# Fitting a nanobody to the helices and loops of a bacterial cytochrome c domain

This site asks a binder to handle several kinds of chemistry at once: nonpolar helical surface, charged lysines, and loops with exposed backbone. Covering hydrocarbon is generally useful, but any polar group buried along the way needs a partner to replace its water.

The target is a cytochrome c domain-containing protein from a Chitinophagales bacterium, and the binder is a 120-residue nanobody. All structures and binding effects here are presumably sensible guesses from structure prediction, and none is measured.

Target sequence: MKYLFVVACACLFFIGCSNDKTAMPAPKVLIEDTVISFSKDIVPILQVYCYGTGGQQCHVTNSNQGSNGDFTTCAGLIDKVNNGSLQSRVFSPSGGMPPSYSLGPTQIADTALQKLELWVNQGANCN

Starting nanobody: QVQLQESGGGLVQAGGSLRLSCAASGSTDNIAHVGWYRQAPGKEREQVAGIFSDGDTNYADSVKGRFTISRDNDTVYLQMNSLKPEDTAVYYCAALVYDEEAPNGYRWYWGQGTQVTVSS

Modelled complex:
């Protein structure tokens, strides 16, 4: 979960609205200056959460679930970034992806979601 | 080039516990994700739990609160508590491994499976 990070509001947070880094025994927060790689960071997330499990073929070429989008290519994922579907279906808690009928996971782990959000914010590059 | 060996399966009474182990060997440096999957007779294989190389974890809804995945070096564990007869299945460990020569940059490697049987 990316918080505004609350750059604010408690001793370190308040004075550190621009000050980020401190207060951390073990947060699972990515540093914004970390470049997210499509090939190394995003593709494993897509394979675990989006391609399907068992006999389900979801966001892959020739889906047998009628899924909207082929995420085996970067361009296919970018199409859903550009039209807002990734954001509304995946980043929103009520967006419904991954769906409850998935044979894979039905909820994206927090760090994986943060990586997807940051990748989009960095320009959705096919790096 | 990654080999996975599951262990820890067996017969247990409903309400009991088991701990599965998945020992990875070979070229383990590029493992991006390890998951536990299960397949009951006549059903499709489903993911039970997974752990990414950064420690991030996920679970199927049917096992949340009862199962815990963890990793120690090249061994991934699945602690299964409050077992129910519907948890009866062959449990497989699978690793997603970075390989720049592979289509889409990754390959899946699968263990041979370990049987878990939960009697009522």
């Amino acid at each position: 979960m990316k918080y505004l990070f609350v750059v604010a509001c408690a001793c370190l947070f308040f004075i550190g609205c621009s000050n980020d880094k401190t207060a951390m025994p073990a947060p699972k927060v990515l540093i914004e200056d970390t470049v997210i790689s499509f090939s190394k960071d995003i593709v494993p997330i897509l394979q675990v959460y989006c391609y399907g499990t068992g006999g389900q073929q979801c966001h892959v070429t020739n889906s047998n679930q009628g899924s909207n989008g082929d995420f085996t290519t970067c361009a296919g994922l970018i199409d859903k970034v550009n039209n807002g579907s990734l954001q509304s279906r995946v980043f929103s808690p009520s967006g419904g992806m991954p769906p409850s009928y998935s044979l894979g996971p039905t909820q994206i782990a927090d760090t994986a979601l943060q990586k997807l959000e940051l990748w989009v914010n960095q320009g959705a590059n096919c790096n | 080039q990654v080999q996975l060996q599951e262990s820890g399966g067996g017969l247990v009474q409903a309400g009991g516990s088991l701990r599965l182990s998945c020992a990875a060997s070979g070229s383990t440096d590029n493992i991006a994700h390890v998951g536990w999957y299960r397949q009951a007779p006549g059903k499709e294989r489903e993911q039970v739990a997974g752990i990414f190389s950064d420690g991030d974890t996920n679970y199927a809804d049917s096992v949340k609160g009862r199962f815990t995945i963890s990793r120690d070096n090249d061994t991934v564990y699945l602690q299964m508590n409050s077992l129910k007869p519907e948890d009866t299945a062959v449990y497989y460990c699978a690793a997603l491994v970075y390989d720049e020569e592979a289509p889409n940059g990754y390959r899946w490697y699968w263990g041979q499976g370990t049987q878990v049987t939960v009697s009522s």

Numbering is sequential along each chain, not an antibody scheme. Initially, the binder's CDR2 lies across target P44, I45, V48 and Y49 and reaches T111, A112 and K115. CDR3 covers the target between S39 and Q47, while the framework meets its T53 and L103 loops. Each round modifies the best design so far, the incumbent.

## Round 1: D54Y

When D54Y is applied, contact with the target should strengthen. In CDR2, the aspartate forms a salt bridge with target K115, whereas tyrosine lies against both K115 and T111. Binder D56 also gains a hydrogen bond to T111, though binder N58 and D61 lose contacts. Covering the hydrocarbon parts of lysine and threonine plausibly outweighs an exposed ion pair. This becomes the incumbent.

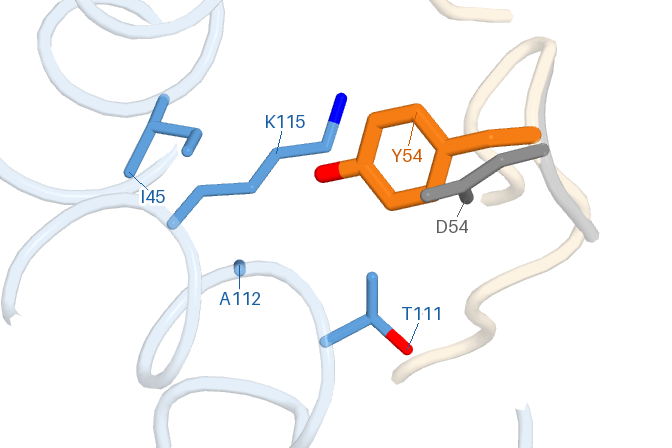
D54Y beside target T111 and K115, with the old side chain gray, the new one orange and target residues blue. These views use one predicted model apiece and draw its polar contacts as dashes; the text goes by what most predictions agree on, which may be fewer bonds.

## Round 2: Y54E/G55A

All told, the Y54E/G55A variant is predicted to bind more weakly. Glutamate restores the salt bridge to target K115 but gives up the ring's contact with T111. Binder position 55 has no lasting contact either way, although alanine could strain a turn. The effects can't be separated, and neither change stays.

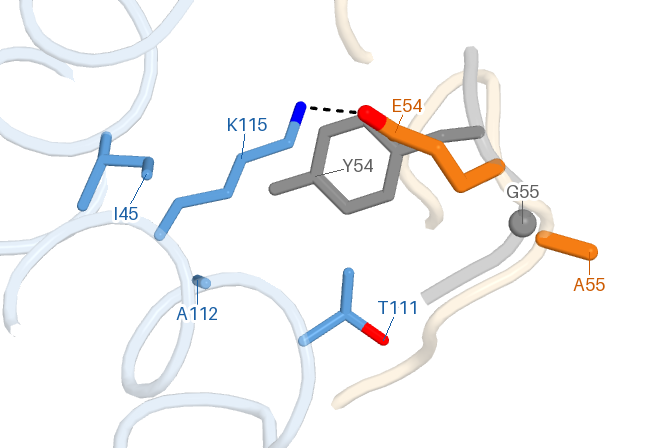
Y54E/G55A near target T111, A112 and K115.

## Round 3: D56L

Swapping in D56L is expected to leave a far weaker binder. This CDR2 aspartate hydrogen-bonds to target T111 and to the backbone of T111 and A112, near the start of a helix, where free NH groups typically welcome a carboxylate. Leucine touches the same stretch but cannot make those bonds, the likely cause. Some framework contacts go too. D56 stays.

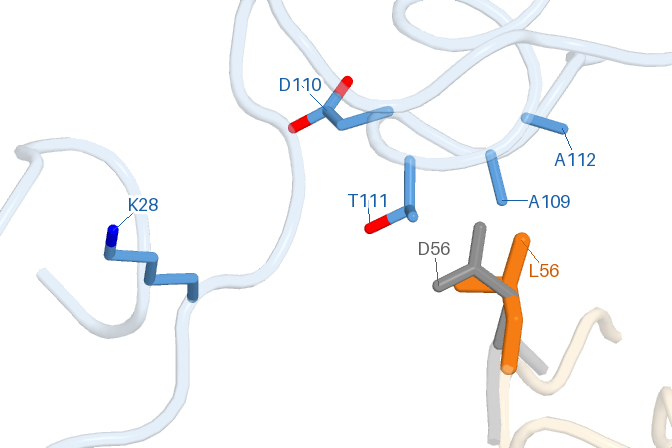
D56L against target A109, T111 and A112.

## Round 4: F52I/N104H

With F52I/N104H applied, predicted binding weakens sharply. Binder F52 spans target P44, I45, V48 and Y49, while the shorter isoleucine only grazes Y49. In CDR3, histidine gains a hydrogen bond to the backbone of target T72. Uncovering the nonpolar patch seems the likelier culprit, though it isn't isolated. The pair is dropped.

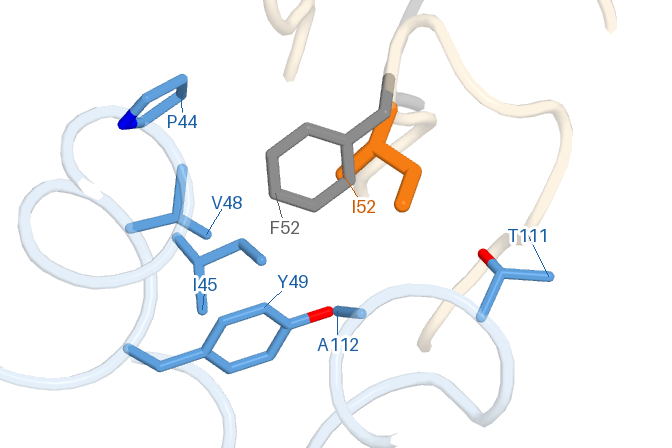
F52I by target P44, I45, V48 and Y49.

## Round 5: L96I

Overall, the L96I variant should bind more weakly. In CDR3, leucine rests against target P44 and Q47, and isoleucine keeps only Q47. The two are isomers, so shape probably matters here: branching nearer the backbone seems to cost the reach to the proline. L96 stays.

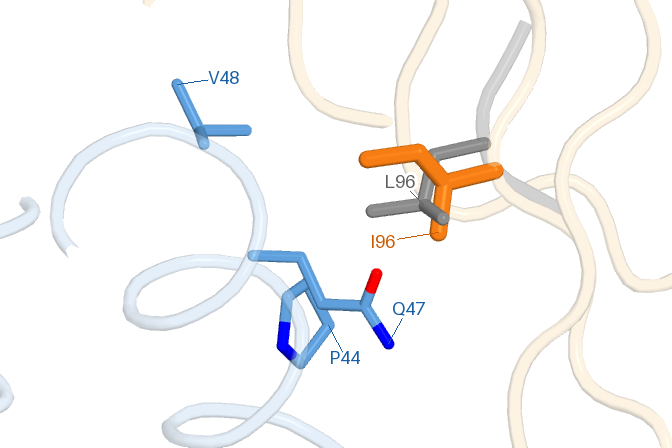
L96I beside target P44, Q47 and V48.

## Round 6: D56R/L96T

Swapping in D56R/L96T is predicted to give a much weaker binder. The complex cannot be placed reliably, so there are no new contacts to read. Arginine presumably can't accept the hydrogen bonds that D56 makes, and threonine is small and polar where leucine covers target P44. Either could be responsible, and both are discarded.

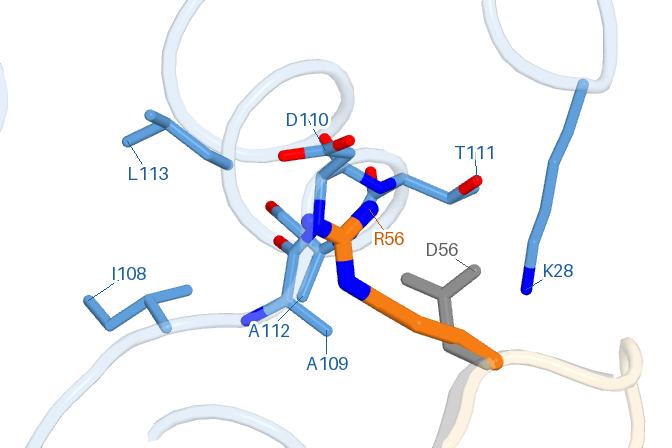
D56R near target A109, T111 and A112, with the variant laid onto the earlier design's pose.

## Round 7: N30D

When N30D is applied, contact with the target should persist essentially unchanged. Neither residue engages the target consistently from this CDR1 position, so the added charge probably just meets water. The incumbent keeps N30.

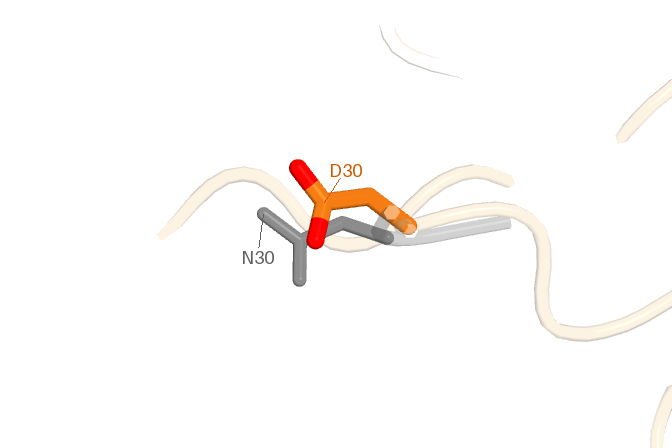
N30D, with no target residue close enough to draw.

## Round 8: H33Y/F52I

Taken together, H33Y/F52I is predicted to bind far more weakly. In the incumbent, CDR1's H33 touches target V48 and F52 covers the surrounding patch, but the variant yields no trustworthy arrangement. F52I, shared with round 4, is the natural suspect, and this says little about the tyrosine alone. Neither is kept.

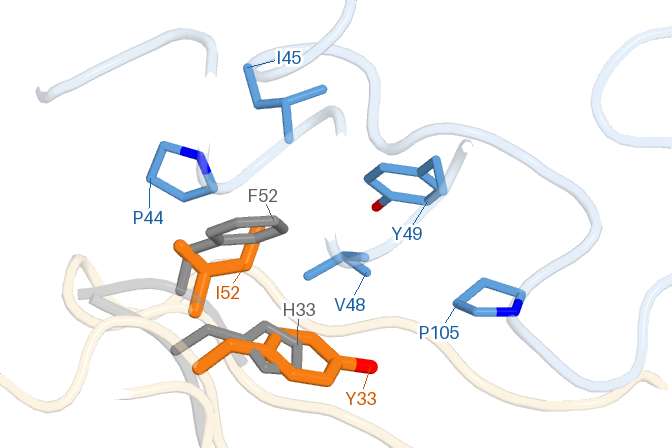
H33Y/F52I near target P44, I45, V48 and Y49.

## Round 9: E101D

Swapping in E101D should leave about as good a binder as before. It shortens a CDR3 side chain while keeping its charge, and neither version has a persistent partner on the target. E101 remains.

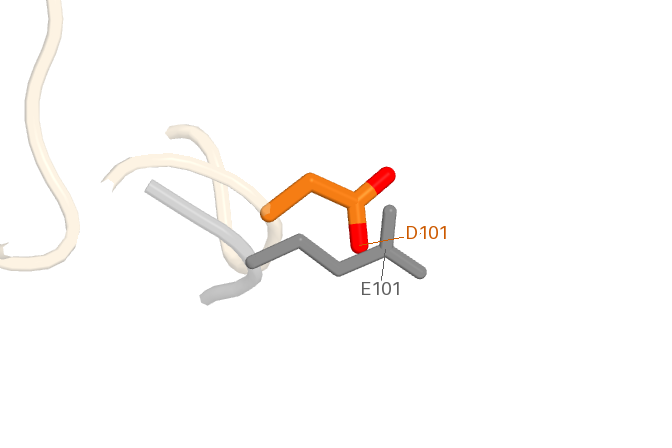
E101D, with no target residue near enough to show.

## Round 10: G55D/D56M

Under G55D/D56M, modelled binding weakens. The new D55 forms a salt bridge with target K28. Methionine touches target T111 and A112 without D56's hydrogen bonds, and binder Y54 slips off T111. Moving the carboxylate one position along apparently doesn't replace its original job, so the incumbent stands.

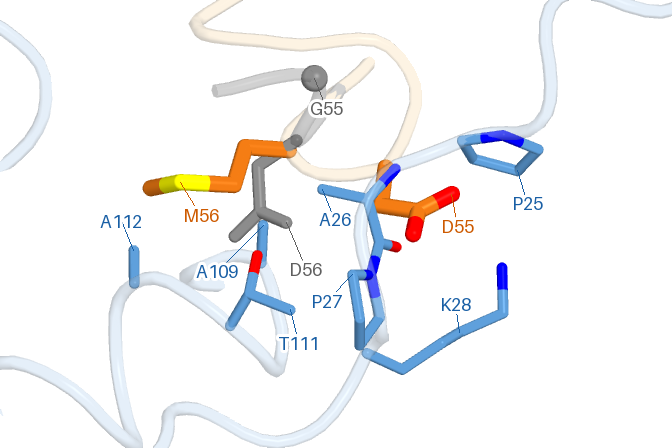
G55D/D56M by target K28, T111 and A112, with the old binder laid onto the new pose.

## Round 11: T57I/N58L

All told, the T57I/N58L variant is predicted to bind more strongly. In CDR2, N58 touches target P105, while leucine reaches both P105 and Y49, a good match between hydrocarbon and two rings. Position 57 only brushes target A109 before and after, and binder Q47 loses contact with target G104 and P105. The contacts point to leucine, but it isn't tested alone. Both changes enter the incumbent.

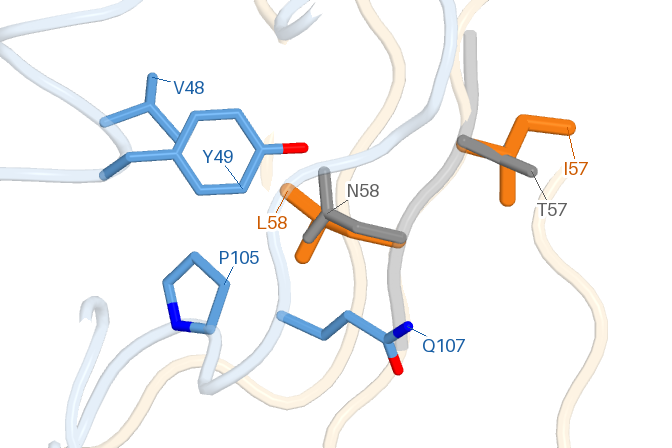
T57I/N58L near target V48, Y49, P105 and Q107.

## Round 12: Y54D/N104G

Swapping in Y54D/N104G is expected to leave a weaker binder. Aspartate trades the ring's coverage of target T111 and K115 for the K115 salt bridge, and binder D56 loses a hydrogen bond to T111. Glycine gives up the asparagine's contact with target T72 and merely skims V43. Either could contribute, and neither is kept.

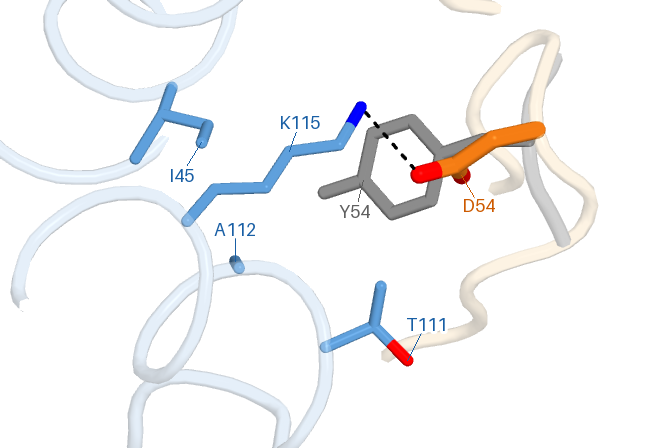
Y54D beside target T111, A112 and K115.

## Round 13: Y98D

When Y98D is applied, predicted binding should hold roughly steady. The CDR3 tyrosine leans on target K40, and aspartate forms a salt bridge with it instead, while binder Y106 loses a contact with target S39. At this lysine, ring and charge seem an even trade. Y98 stays.

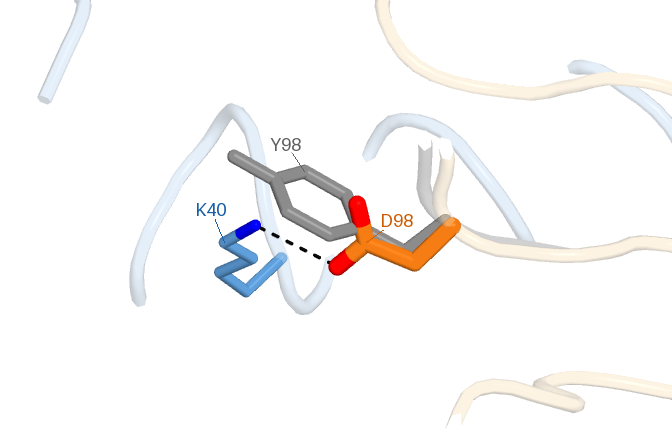
Y98D next to target K40.

## Round 14: L96F/Y106F

On balance, the L96F/Y106F variant should bind far more weakly, and no dependable binding geometry emerges. Phenylalanine at 96 may crowd target P44 and Q47. At 106, it removes the hydroxyl that probably makes the hydrogen bonds to the backbone of target S39 and K40. Both explanations are plausible, and the pair is rejected.

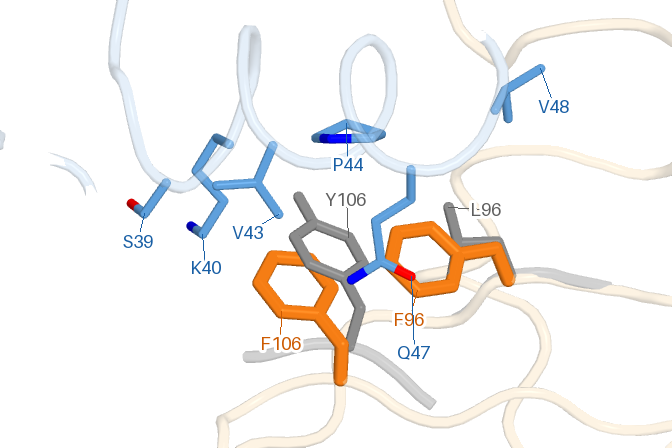
L96F/Y106F near target S39, K40, P44 and Q47, with the variant laid onto the earlier design's pose.

## Round 15: Y54D

Swapping in Y54D alone is predicted to leave a far weaker binder. The K115 salt bridge returns, while the ring's coverage and one D56 hydrogen bond to target T111 disappear. This supports the idea that tyrosine both covers the target and steadies its neighbor. The contacts don't explain why the loss exceeds round 12's. Y54 stays.

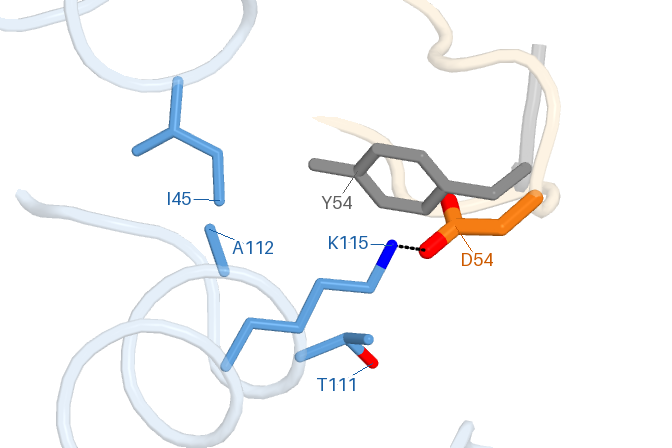
Y54D by target I45, T111, A112 and K115.

## Round 16: N104S

With N104S applied, modelled binding stays about level. Serine exchanges the contact with target T72 for a hydrogen bond to target Q47, and binder Y106 again loses a contact with target S39. The new bond brings no evident net gain, so N104 is retained.

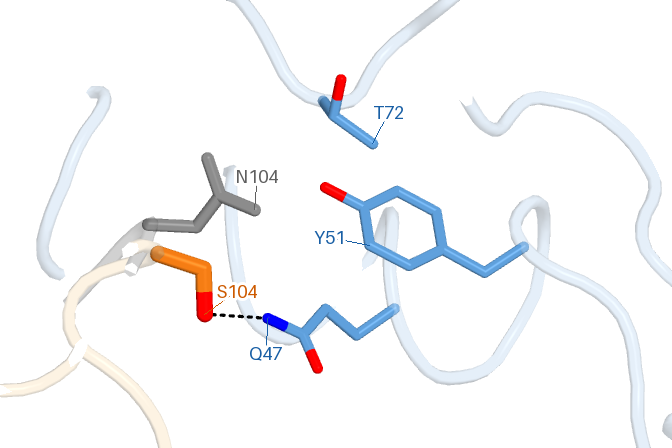
N104S among target Q47, Y51 and T72.

## Round 17: Y98F

All told, the Y98F variant is expected to bind much as the incumbent does. Phenylalanine lies against target K40 just as tyrosine does, suggesting that the hydroxyl adds little here. Y98 remains.

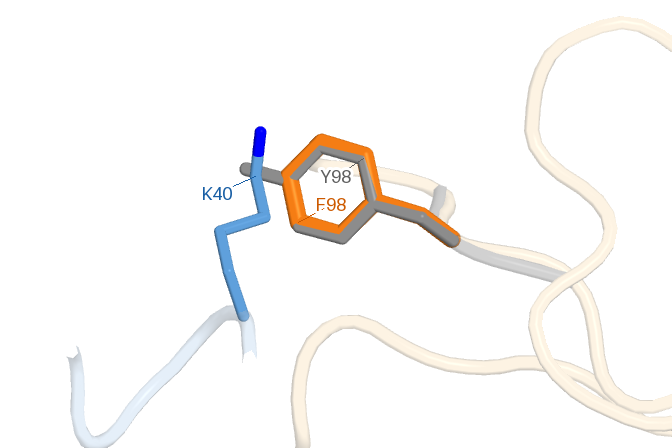
Y98F alongside target K40.

## Round 18: H33Y/F52M

Swapping in H33Y/F52M should leave a stronger binder. Tyrosine keeps histidine's contact with target V48, while methionine holds P44 and V48 but releases I45 and Y49. Binder Q47 regains target G104 and P105, and binder W108 shifts from target V48 toward Q47, though binder A32 and Y106 each lose a contact.

Flexible methionine may reach the patch where isoleucine cannot, while making room for the larger ring at 33. Neither change is isolated, and the background now differs from round 8's. Both are carried forward.

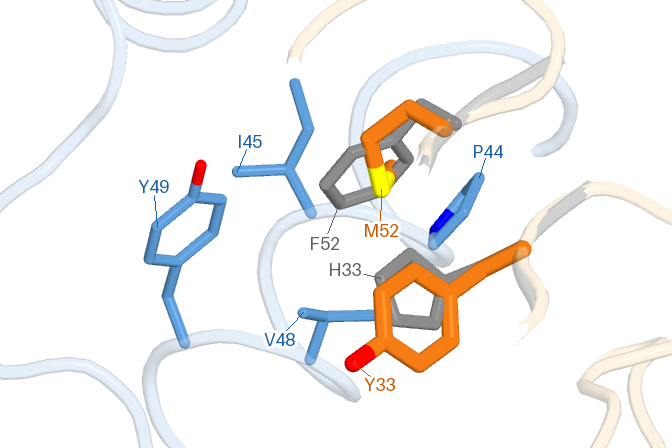
H33Y/F52M against target P44, I45, V48 and Y49.

## The resulting design

The best design carries H33Y/F52M/D54Y/T57I/N58L. It is predicted to bind far better than the start, with a confidently modelled interface.

Final sequence: QVQLQESGGGLVQAGGSLRLSCAASGSTDNIAYVGWYRQAPGKEREQVAGIMSYGDILYADSVKGRFTISRDNDTVYLQMNSLKPEDTAVYYCAALVYDEEAPNGYRWYWGQGTQVTVSS

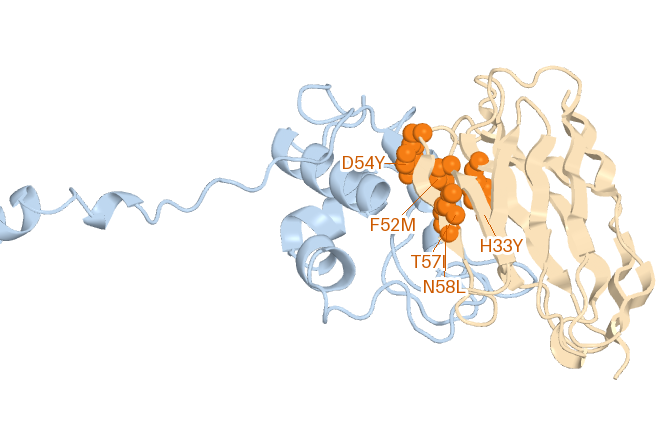
The whole complex, with the target pale blue, the binder pale orange and side chains that differ from the start as orange spheres.

## What this target wants

The predictions favor well-shaped nonpolar cover over target P44, V48, Y49 and P105. That means leucine at binder 96, leucine at 58 (tested with I57), and either phenylalanine at 52 or methionine paired with Y33. Isoleucine fares poorly at 96, as do both variants carrying it at 52.

Around target T111, they favor tyrosine at binder 54 and aspartate at 56. Avoid trading that ring for a salt bridge to K115, or the aspartate's hydrogen bonds for hydrophobic contact. Binder Y106 is prudent to keep for its bonds to the target backbone, although it is never changed alone. The same caution applies to the untested W108 and framework contacts at 37, 44, 46 and 47.

Binder positions 30, 98 and 101 tolerate the changes tried, as does 104 with serine. None of those swaps improves predicted binding, so a new charge or hydrogen bond is not by itself a reason to make a change.